The starting design was a nanobody (VHH) modelled against a cytoplasmic protein from Salinisphaera, where it lay across a helix near the target's C terminus and the neighbouring loops. All structures here were predicted, and every binding outcome was computed from them rather than measured.

Target sequence: MSGHRPVRRAARRGPADIGLPTLHRLHAMTTHHREQILRSRVLGCFVCLIRFDVNAIDTWWDPDDHGIGQTATCPYCGLDTVIGDAMGVELTDDLLSALEDYLFWRIES

Starting nanobody: QVQLQQSGGGLVQAGGSLRLSCAASGRTPKILITGWFRQAPGKEREFVGGIITYRDRTTYADSVRGRFTISRDDAKATVYLQMNSLKPEDTAVYYCATTRSGRGLDLPGSYSIWGQGTQVTVSS

Structure prediction before any mutation:
Amino acid sequence: MSGHRPVRRAARRGPADIGLPTLHRLHAMTTHHREQILRSRVLGCFVCLIRFDVNAIDTWWDPDDHGIGQTATCPYCGLDTVIGDAMGVELTDDLLSALEDYLFWRIES
Amino acid sequence: QVQLQQSGGGLVQAGGSLRLSCAASGRTPKILITGWFRQAPGKEREFVGGIITYRDRTTYADSVRGRFTISRDDAKATVYLQMNSLKPEDTAVYYCATTRSGRGLDLPGSYSIWGQGTQVTVSS
């Protein structure tokens, strides 16, 4: 069955566990990253906290000069919060959770 | 095409409460993020708070944290802003809006569909 039940895990540590510079870089790279997404073996959404492969991507935003979408969107929630391991990280549950926390810490600071 | 209909504003004394509603109607793509903004006369529109629909994850501006709460009723396609402990500085026109971008929840420019606005006036 497809679908990820929404959950916010208690006691997750903030961005410091994964390194704030890495989280900042990954967040900045979640746009116009088609090349990295297509090269990735594992993809993940840091809002849904799930992993999938490139075959699951069906919608791309931000077309280039040739009309080719450059930003992947999550096939489950539809948001532009997809990263891939070709962006220089291992896509663990801890990484995805830390990046979600970073998203909200950035807004709240 | 989706439309956002707001309701619930009005005049209230300081310390009081109001609940604003933001109801989606029309042919709706999945609404993923709802943001609340406010604009006082002569000021720029400012972020109040937002909700990511998938997990009902909420966030708030520092000025309202602890006093305002965002909730959702999926069956009614409605998002609520519960405003408690209201202060005269909360006086503004309040807007709800939707976006698909998780990268700029606090940025008005990231939002494509806006409600019509609801006046909230808090008297001392």
């Amino acid at each position: 069955m497809s679908g990820h039940r929404p959950v916010r895990r208690a006691a997750r540590r903030g961005p410091a566990d994964i390194g704030l510079p890495t989280l900042h870089r990954l967040h900045a790279m979640t746009t116009h990253h088609r090349e990295q997404i297509l090269r990735s073996r594992v993809l993940g959404c840091f809002v849904c906290l799930i992993r999938f492969d490139v075959n699951a991507i069906d919608t791309w935003w931000d077309p280039d000069d040739h009309g080719i979408g450059q930003t992947a969107t999550c096939p489950y929630c539809g948001l532009d919060t997809v990263i891939g391991d070709a962006m220089g990280v291992e896509l663990t549950d801890d990484l995805l959770s830390a990046l979600e926390d970073y998203l909200f810490w950035r807004i709240e600071s | 095409q989706v439309q956002l209909q707001q309701s619930g504003g009005g005049l209230v004394q300081a310390g009081g409460s109001l609940r604003l509603s933001c109801a989606a109607s029309g042919r709706t793509p999945k609404i993923l993020i709802t943001g609340w903004f406010r604009q006082a006369p002569g000021k720029e529109r400012e972020f109040v708070g937002g909700i990511i629909t998938y997990r009902d994850r909420t966030t708030y501006a520092d000025s309202v944290r602890g006093r305002f709460t965002i909730s959702r009723d999926d069956a009614k396609a409605t998002v609520y802003l519960q405003m408690n402990s209201l202060k005269p500085e909360d006086t503004a026109v309040y807007y709800c809006a939707t976006t698909r971008s998780g990268r700029g929840l606090d940025l008005p420019g990231s939002y494509s569909i806006w409600g019509q606005g609801t006046q909230v006036t808090v008297s001392s």

Numbering ran sequentially along each chain, not by an antibody scheme. In CDR2, Arg55 and Arg57 formed salt bridges with target Glu100, while Ile52 and Thr59 rested against target Phe104. CDR3 reached from target Trp61 and Asp80 to the hydrophobic helix residues Leu103, Phe104 and Ile107, and Ile33 of CDR1 met target Leu79. Each variant was built on the best design so far, called the working design, and compared with it.

Swapping Thr34 to Val in CDR1 and Tyr54 to Val in CDR2 gave a stronger predicted binder, which became the working design. Tyr54 had lain against target Cys48 and Cys77, whereas the smaller valine met Val47 and Cys48. Position 34 made no steady target contact in either form, but an indirect effect was possible, so neither substitution could be credited alone.

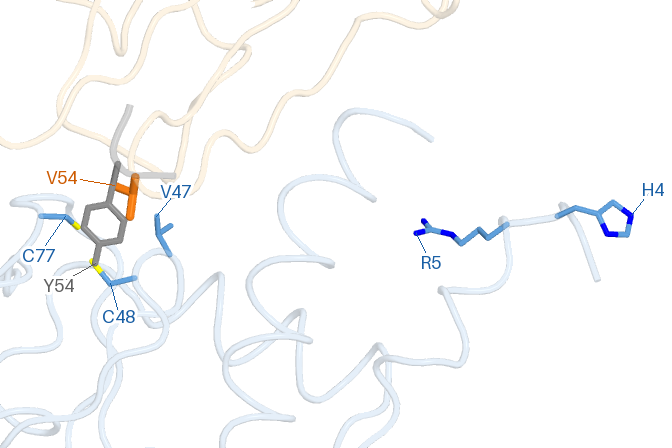
Binder Tyr54 (gray, old) to Val (orange, new), with target Val47, Cys48 and Cys77 in blue. Dashes in these pictures mark polar contacts in a single prediction; the text counts only contacts that most of the models share.

For the CDR3 variant Gly102 to Ala with Leu105 to Ile, predicted affinity improved greatly, and both substitutions were kept. Ala102 preserved the backbone hydrogen bond to target Asp80 and added contact with target Leu103. Ile105 stayed on target Phe104 but left Ile107. Elsewhere, binder Asp106 gained a salt bridge with target Arg106, and binder Arg55 reached target Cys48. The added methyl group may have filled a small space or stiffened the loop, although its effect was not isolated.

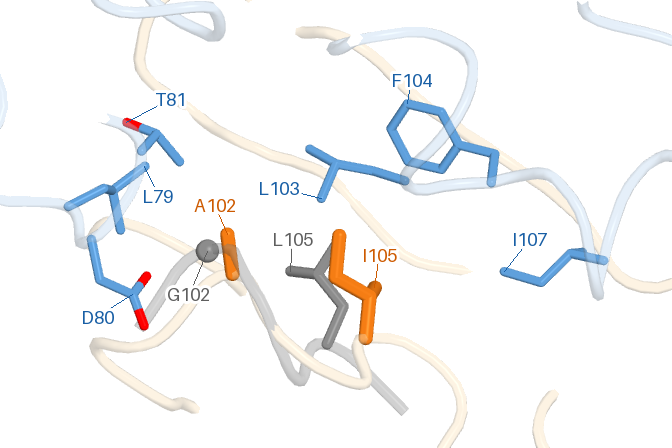
Binder Gly102 to Ala and Leu105 to Ile, with target Asp80, Leu103, Phe104 and Ile107.

Arg103 to His with Leu107 to Asn, both in CDR3, appeared to have no effect on modelled binding, and the pair was not kept. Arginine had leaned on target Thr31 and Asp80; histidine met His27 and hydrogen-bonded to Thr30 and the Asp80 backbone, perhaps an even trade. Asn107 gave up only a glancing contact with target Arg106.

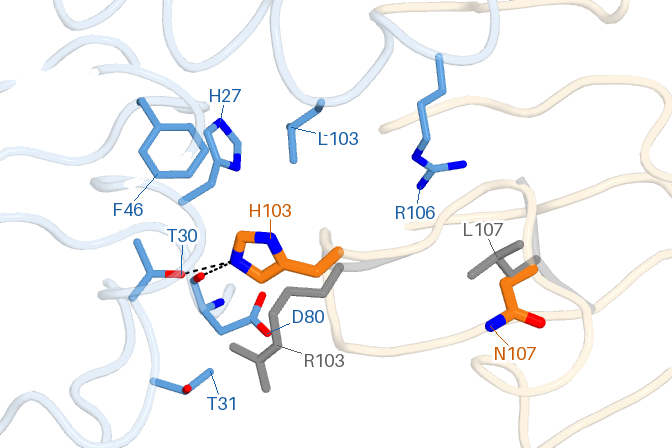
Binder Arg103 to His and Leu107 to Asn, with target His27, Thr30, Thr31, Asp80 and Arg106.

With Leu32 to Asn in CDR1 and Thr59 to Tyr in CDR2, the nanobody was predicted to bind much like the working design, which stayed as it was. Asn32 still lay against target Leu79. Tyr59 kept target Phe104 and exchanged a hydrogen bond to Glu108 for contact with Ile107, so the larger aromatic surface brought no evident net gain.

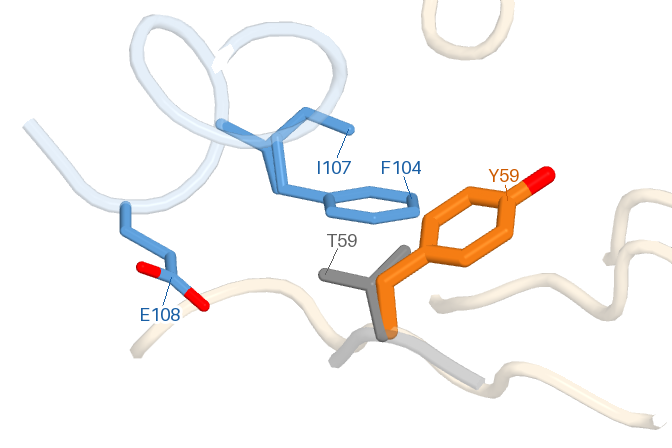
Binder Thr59 to Tyr, with target Phe104, Ile107 and Glu108.

For the Ser101 to Arg variant in CDR3, computed affinity improved, and the substitution was carried forward. Serine had hydrogen-bonded to target Asp80. The longer arginine lay along target Trp61 and Asp80 and formed a salt bridge with Asp62, while the backbone of binder Ala102 gained a hydrogen bond to target His27. A long, positively charged side chain probably suited this patch because it could both cover the aromatic surface and reach an acidic partner.

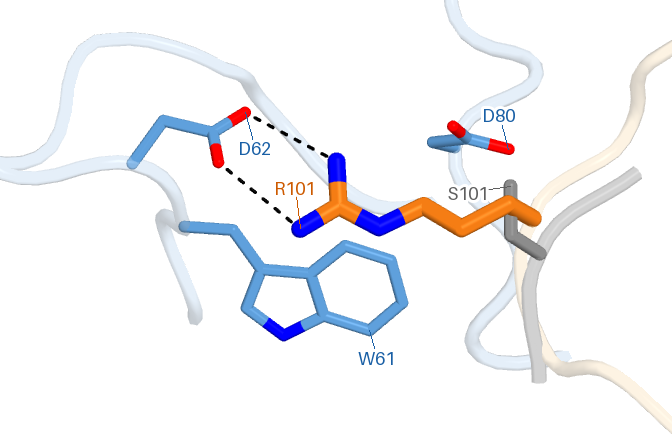
Binder Ser101 to Arg, with target Trp61, Asp62 and Asp80.

Arg101 to Asn with Ile105 to Met, both in CDR3, appeared to impair predicted binding severely, and the variant was discarded. The short, neutral asparagine lost target Trp61 and Asp62 and only grazed Asp80, while methionine kept target Phe104 and added Ile107. Binder Val54 also came away from target Val47 and Cys48. Losing the arginine was a plausible cause, though methionine may have contributed.

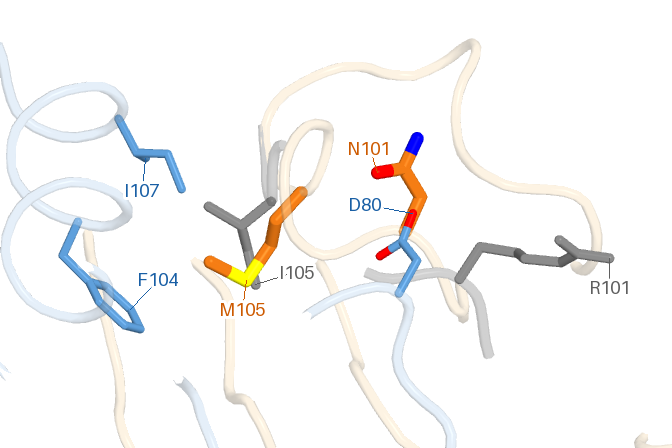
Binder Arg101 to Asn and Ile105 to Met, with the old binder laid onto the new pose beside target Asp80, Phe104 and Ile107.

Changing Thr59 to Gly in CDR2 left a nanobody expected to bind about as well as the working design, and threonine was retained. It had touched target Phe104, Ile107 and Glu108 and hydrogen-bonded to the last, whereas glycine merely brushed Phe104 and Ile107. Either those contacts mattered little, or new ones compensated: binder Arg57 settled against target Asp101, and binder Arg103 bonded to the backbone of target Asp80.

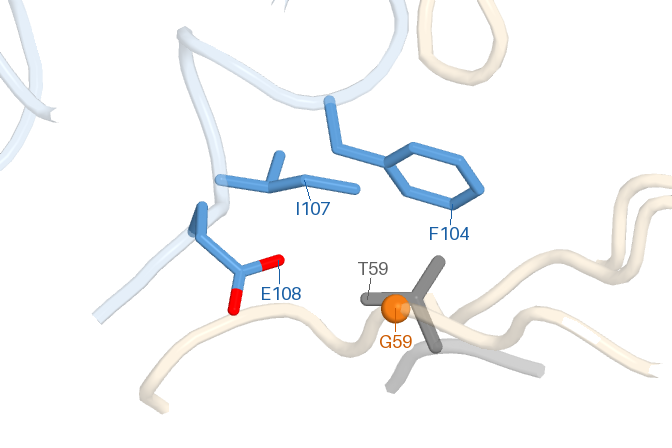
Binder Thr59 to Gly, with target Phe104, Ile107 and Glu108.

For the CDR3 variant Arg103 to Asp with Asp106 to Tyr, predicted affinity declined sharply, and neither was kept. Tyr106 spread over the target helix and hydrogen-bonded to its backbone at Leu103 and Phe104, but the salt bridge to target Arg106 was gone. Position 103, only lightly engaged before, now placed a negative charge near target Asp80. Poorer charge pairing at either site could have explained the decline.

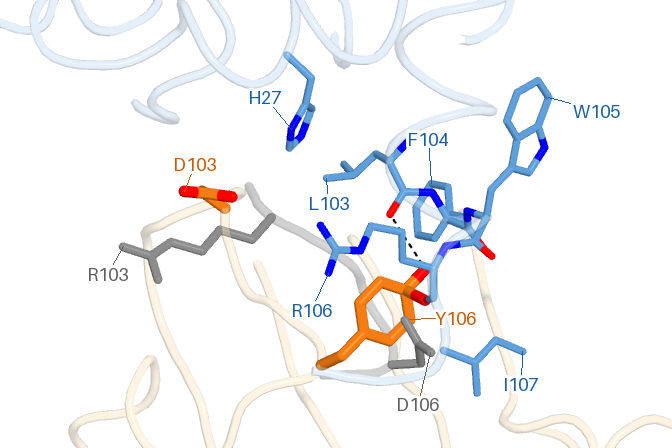
Binder Asp106 to Tyr and Arg103 to Asp, with target His27, Leu103, Phe104, Arg106 and Ile107.

Val54 to Ile with Arg55 to His, both in CDR2, appeared to weaken modelled binding greatly, and the pair was dropped. Valine had nestled against target Val47, Cys48 and Cys77, but isoleucine only skimmed the cysteines. His55 kept the hydrogen bond to the backbone of target Val47, yet lost Leu49 and held Glu100 by a hydrogen bond in place of a salt bridge. Being shorter and mostly uncharged, histidine was plausibly a poor stand-in for arginine.

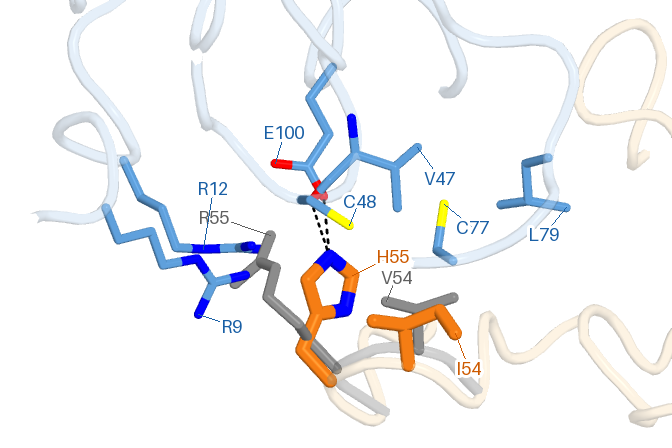
Binder Arg55 to His and Val54 to Ile, with target Val47, Cys48, Cys77 and Glu100.

After Leu32 to Phe in CDR1, the nanobody ended up with about the same predicted affinity, and leucine stayed. Both side chains rested on target Leu79, as asparagine had, suggesting that this contact depended little on size or polarity.

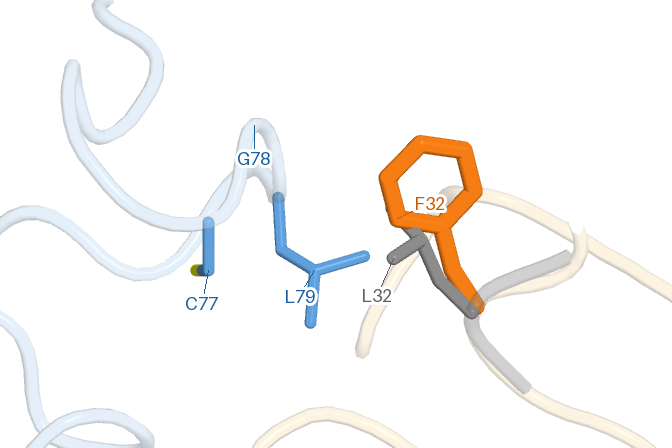
Binder Leu32 to Phe, with target Cys77, Gly78 and Leu79.

For the Arg57 to Tyr variant in CDR2, computed affinity fell steeply, and arginine was retained. In the working design it formed salt bridges with target Glu100, Asp101 and Glu108 while lying against Phe104. Tyrosine still touched Glu100, Asp101 and Phe104 and hydrogen-bonded to Asp101, but offered no charge. Because this substitution was made alone, it gave the clearest indication that the acidic cluster favored a positive partner.

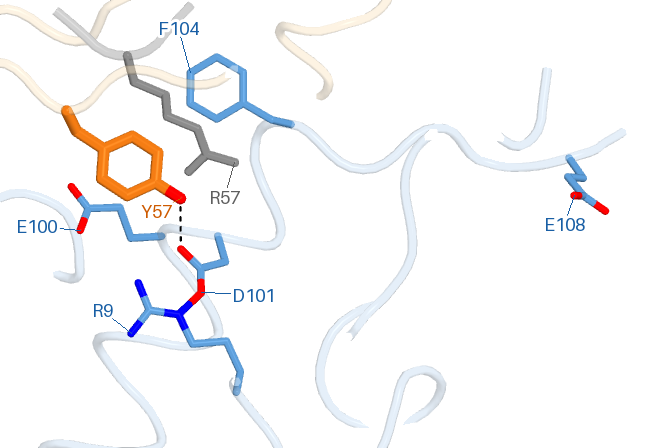
Binder Arg57 to Tyr, with target Glu100, Asp101, Phe104 and Glu108.

Arg57 to Asn in CDR2 with Leu107 to Ile in CDR3 appeared to impair predicted binding, and the variant was set aside. Asparagine kept target Phe104 but none of the salt bridges, and binder position 107 lost its contact with target Arg106. This again fitted a need for charge at position 57, although the contacts did not explain why the loss was smaller than with tyrosine.

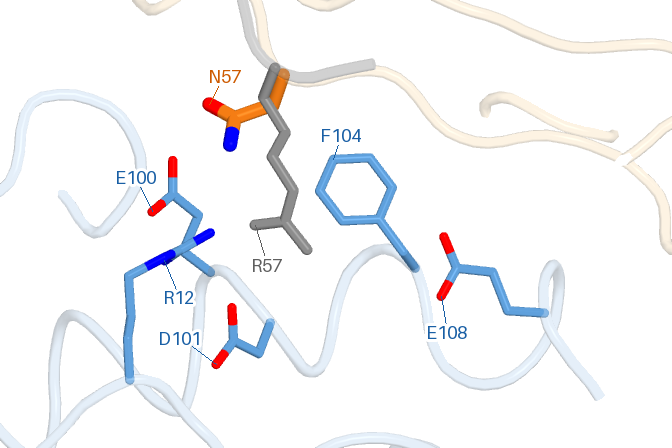
Binder Arg57 to Asn, with target Glu100, Asp101, Phe104 and Glu108.

Swapping Thr59 to Glu in CDR2 and Ala102 to Gln in CDR3 produced a much weaker predicted binder, which was not kept. Glu59 touched target Phe104 and Trp105 but lost Ile107 and Glu108, and brought negative charge to an already acidic helix. Gln102 added hydrogen bonds to target Thr30 and the Asp80 backbone, yet binder Arg100 left target Trp61, and binder Phe47 and Asp106 left target Ile107. Repulsion at position 59 or crowding at 102 may have outweighed the new bonds.

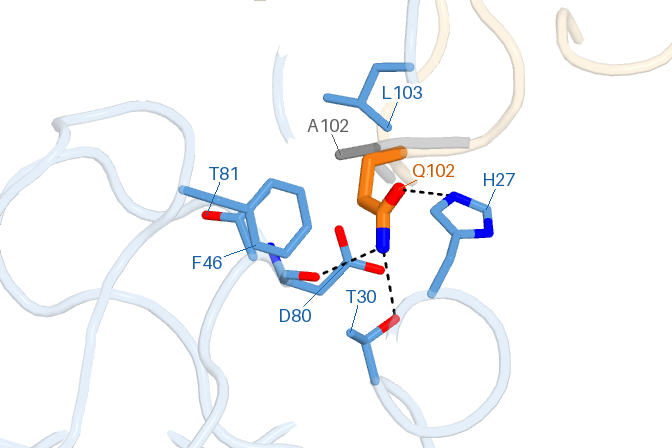
Binder Ala102 to Gln, with target His27, Thr30, Asp80, Thr81 and Leu103.

For the Leu107 to Met variant in CDR3, predicted affinity held steady, and the working design was unchanged. Leucine had rested against target Arg106, which methionine scarcely reached, so that contact probably contributed little.

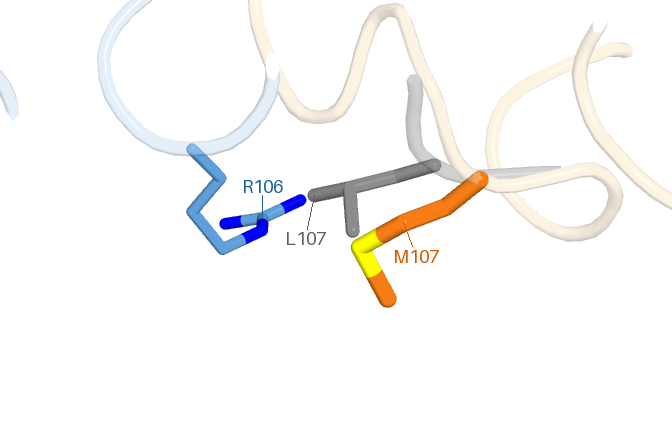
Binder Leu107 to Met, with target Arg106.

Arg57 to Lys in CDR2 with Arg101 to Tyr in CDR3 appeared to impair computed binding severely, and both were rejected. Lysine preserved the salt bridges to target Glu100 and Asp101 but not Glu108. Tyrosine stayed on target Trp61 but lost Asp80 and the salt bridge to Asp62. Both sites thus gave up charge pairing, and their shares of the decline could not be separated.

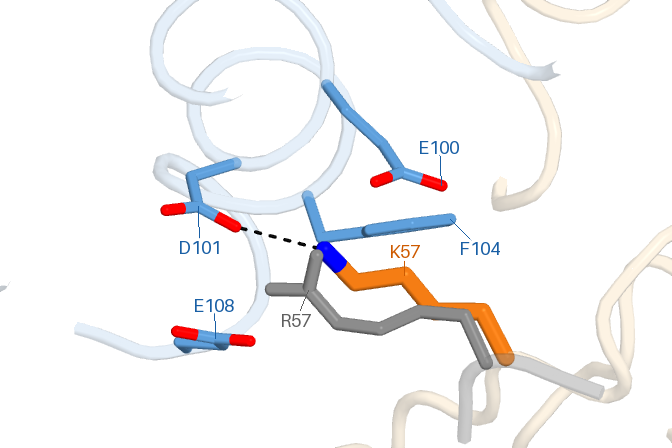
Binder Arg57 to Lys, with target Glu100, Asp101, Phe104 and Glu108.

With Val54 to Ala in CDR2 and Gly109 to Glu in CDR3, the nanobody was predicted to bind much like the working design, and neither was adopted. Alanine made only faint contact with target Val47, Cys48 and Cys77, where valine had sat closely, but binder Ile52 reached Val47 and may have compensated. Position 109 had no steady target contact before or after.

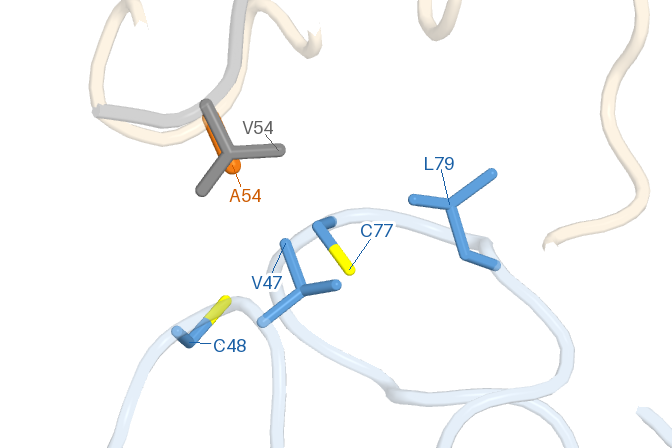
Binder Val54 to Ala, with target Val47, Cys48, Cys77 and Leu79.

The best design overall carried Thr34 to Val, Tyr54 to Val, Ser101 to Arg, Gly102 to Ala and Leu105 to Ile. It was predicted to bind far better than the starting nanobody, and its interface was modelled with confidence.

Final nanobody: QVQLQQSGGGLVQAGGSLRLSCAASGRTPKILIVGWFRQAPGKEREFVGGIITVRDRTTYADSVRGRFTISRDDAKATVYLQMNSLKPEDTAVYYCATTRRARGIDLPGSYSIWGQGTQVTVSS

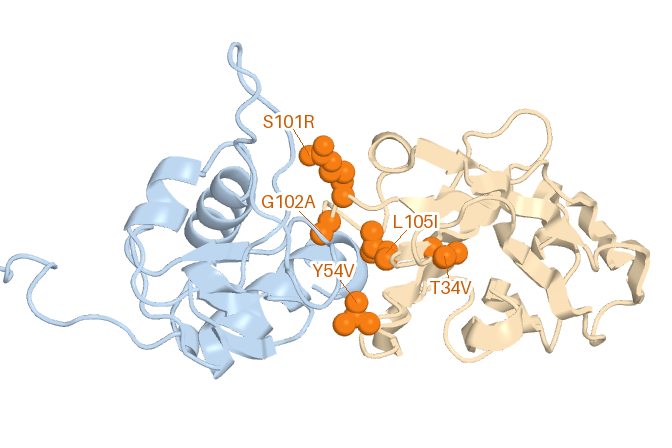
The whole final complex, with the target in pale blue, the binder in pale orange and the side chains that differ from the start as orange spheres.

The predictions favored a binder that matched the target's charges around a hydrophobic patch. Arginine was preferred at binder position 57, facing target Glu100, Asp101 and Glu108, and at 101, facing target Trp61, Asp62 and Asp80; single substitutions supported both. Paired substitutions also pointed to binder Arg55 for target Glu100 and binder Asp106 for target Arg106. The patch itself was covered by nonpolar side chains, with binder Ile52 and Ile105 on target Phe104, binder Phe47 on target Ile107, and the small binder Ala102 on target Leu103, its backbone bonded to target His27 and Asp80. A compact valine or alanine suited binder position 54, while positions 32, 59, 103, 107 and 109 tolerated some changes without gain. The predictions argued against giving up salt bridges for extra contact or hydrogen bonds and, less certainly, against bulk at binder position 102 or acidic residues at 59 and 103.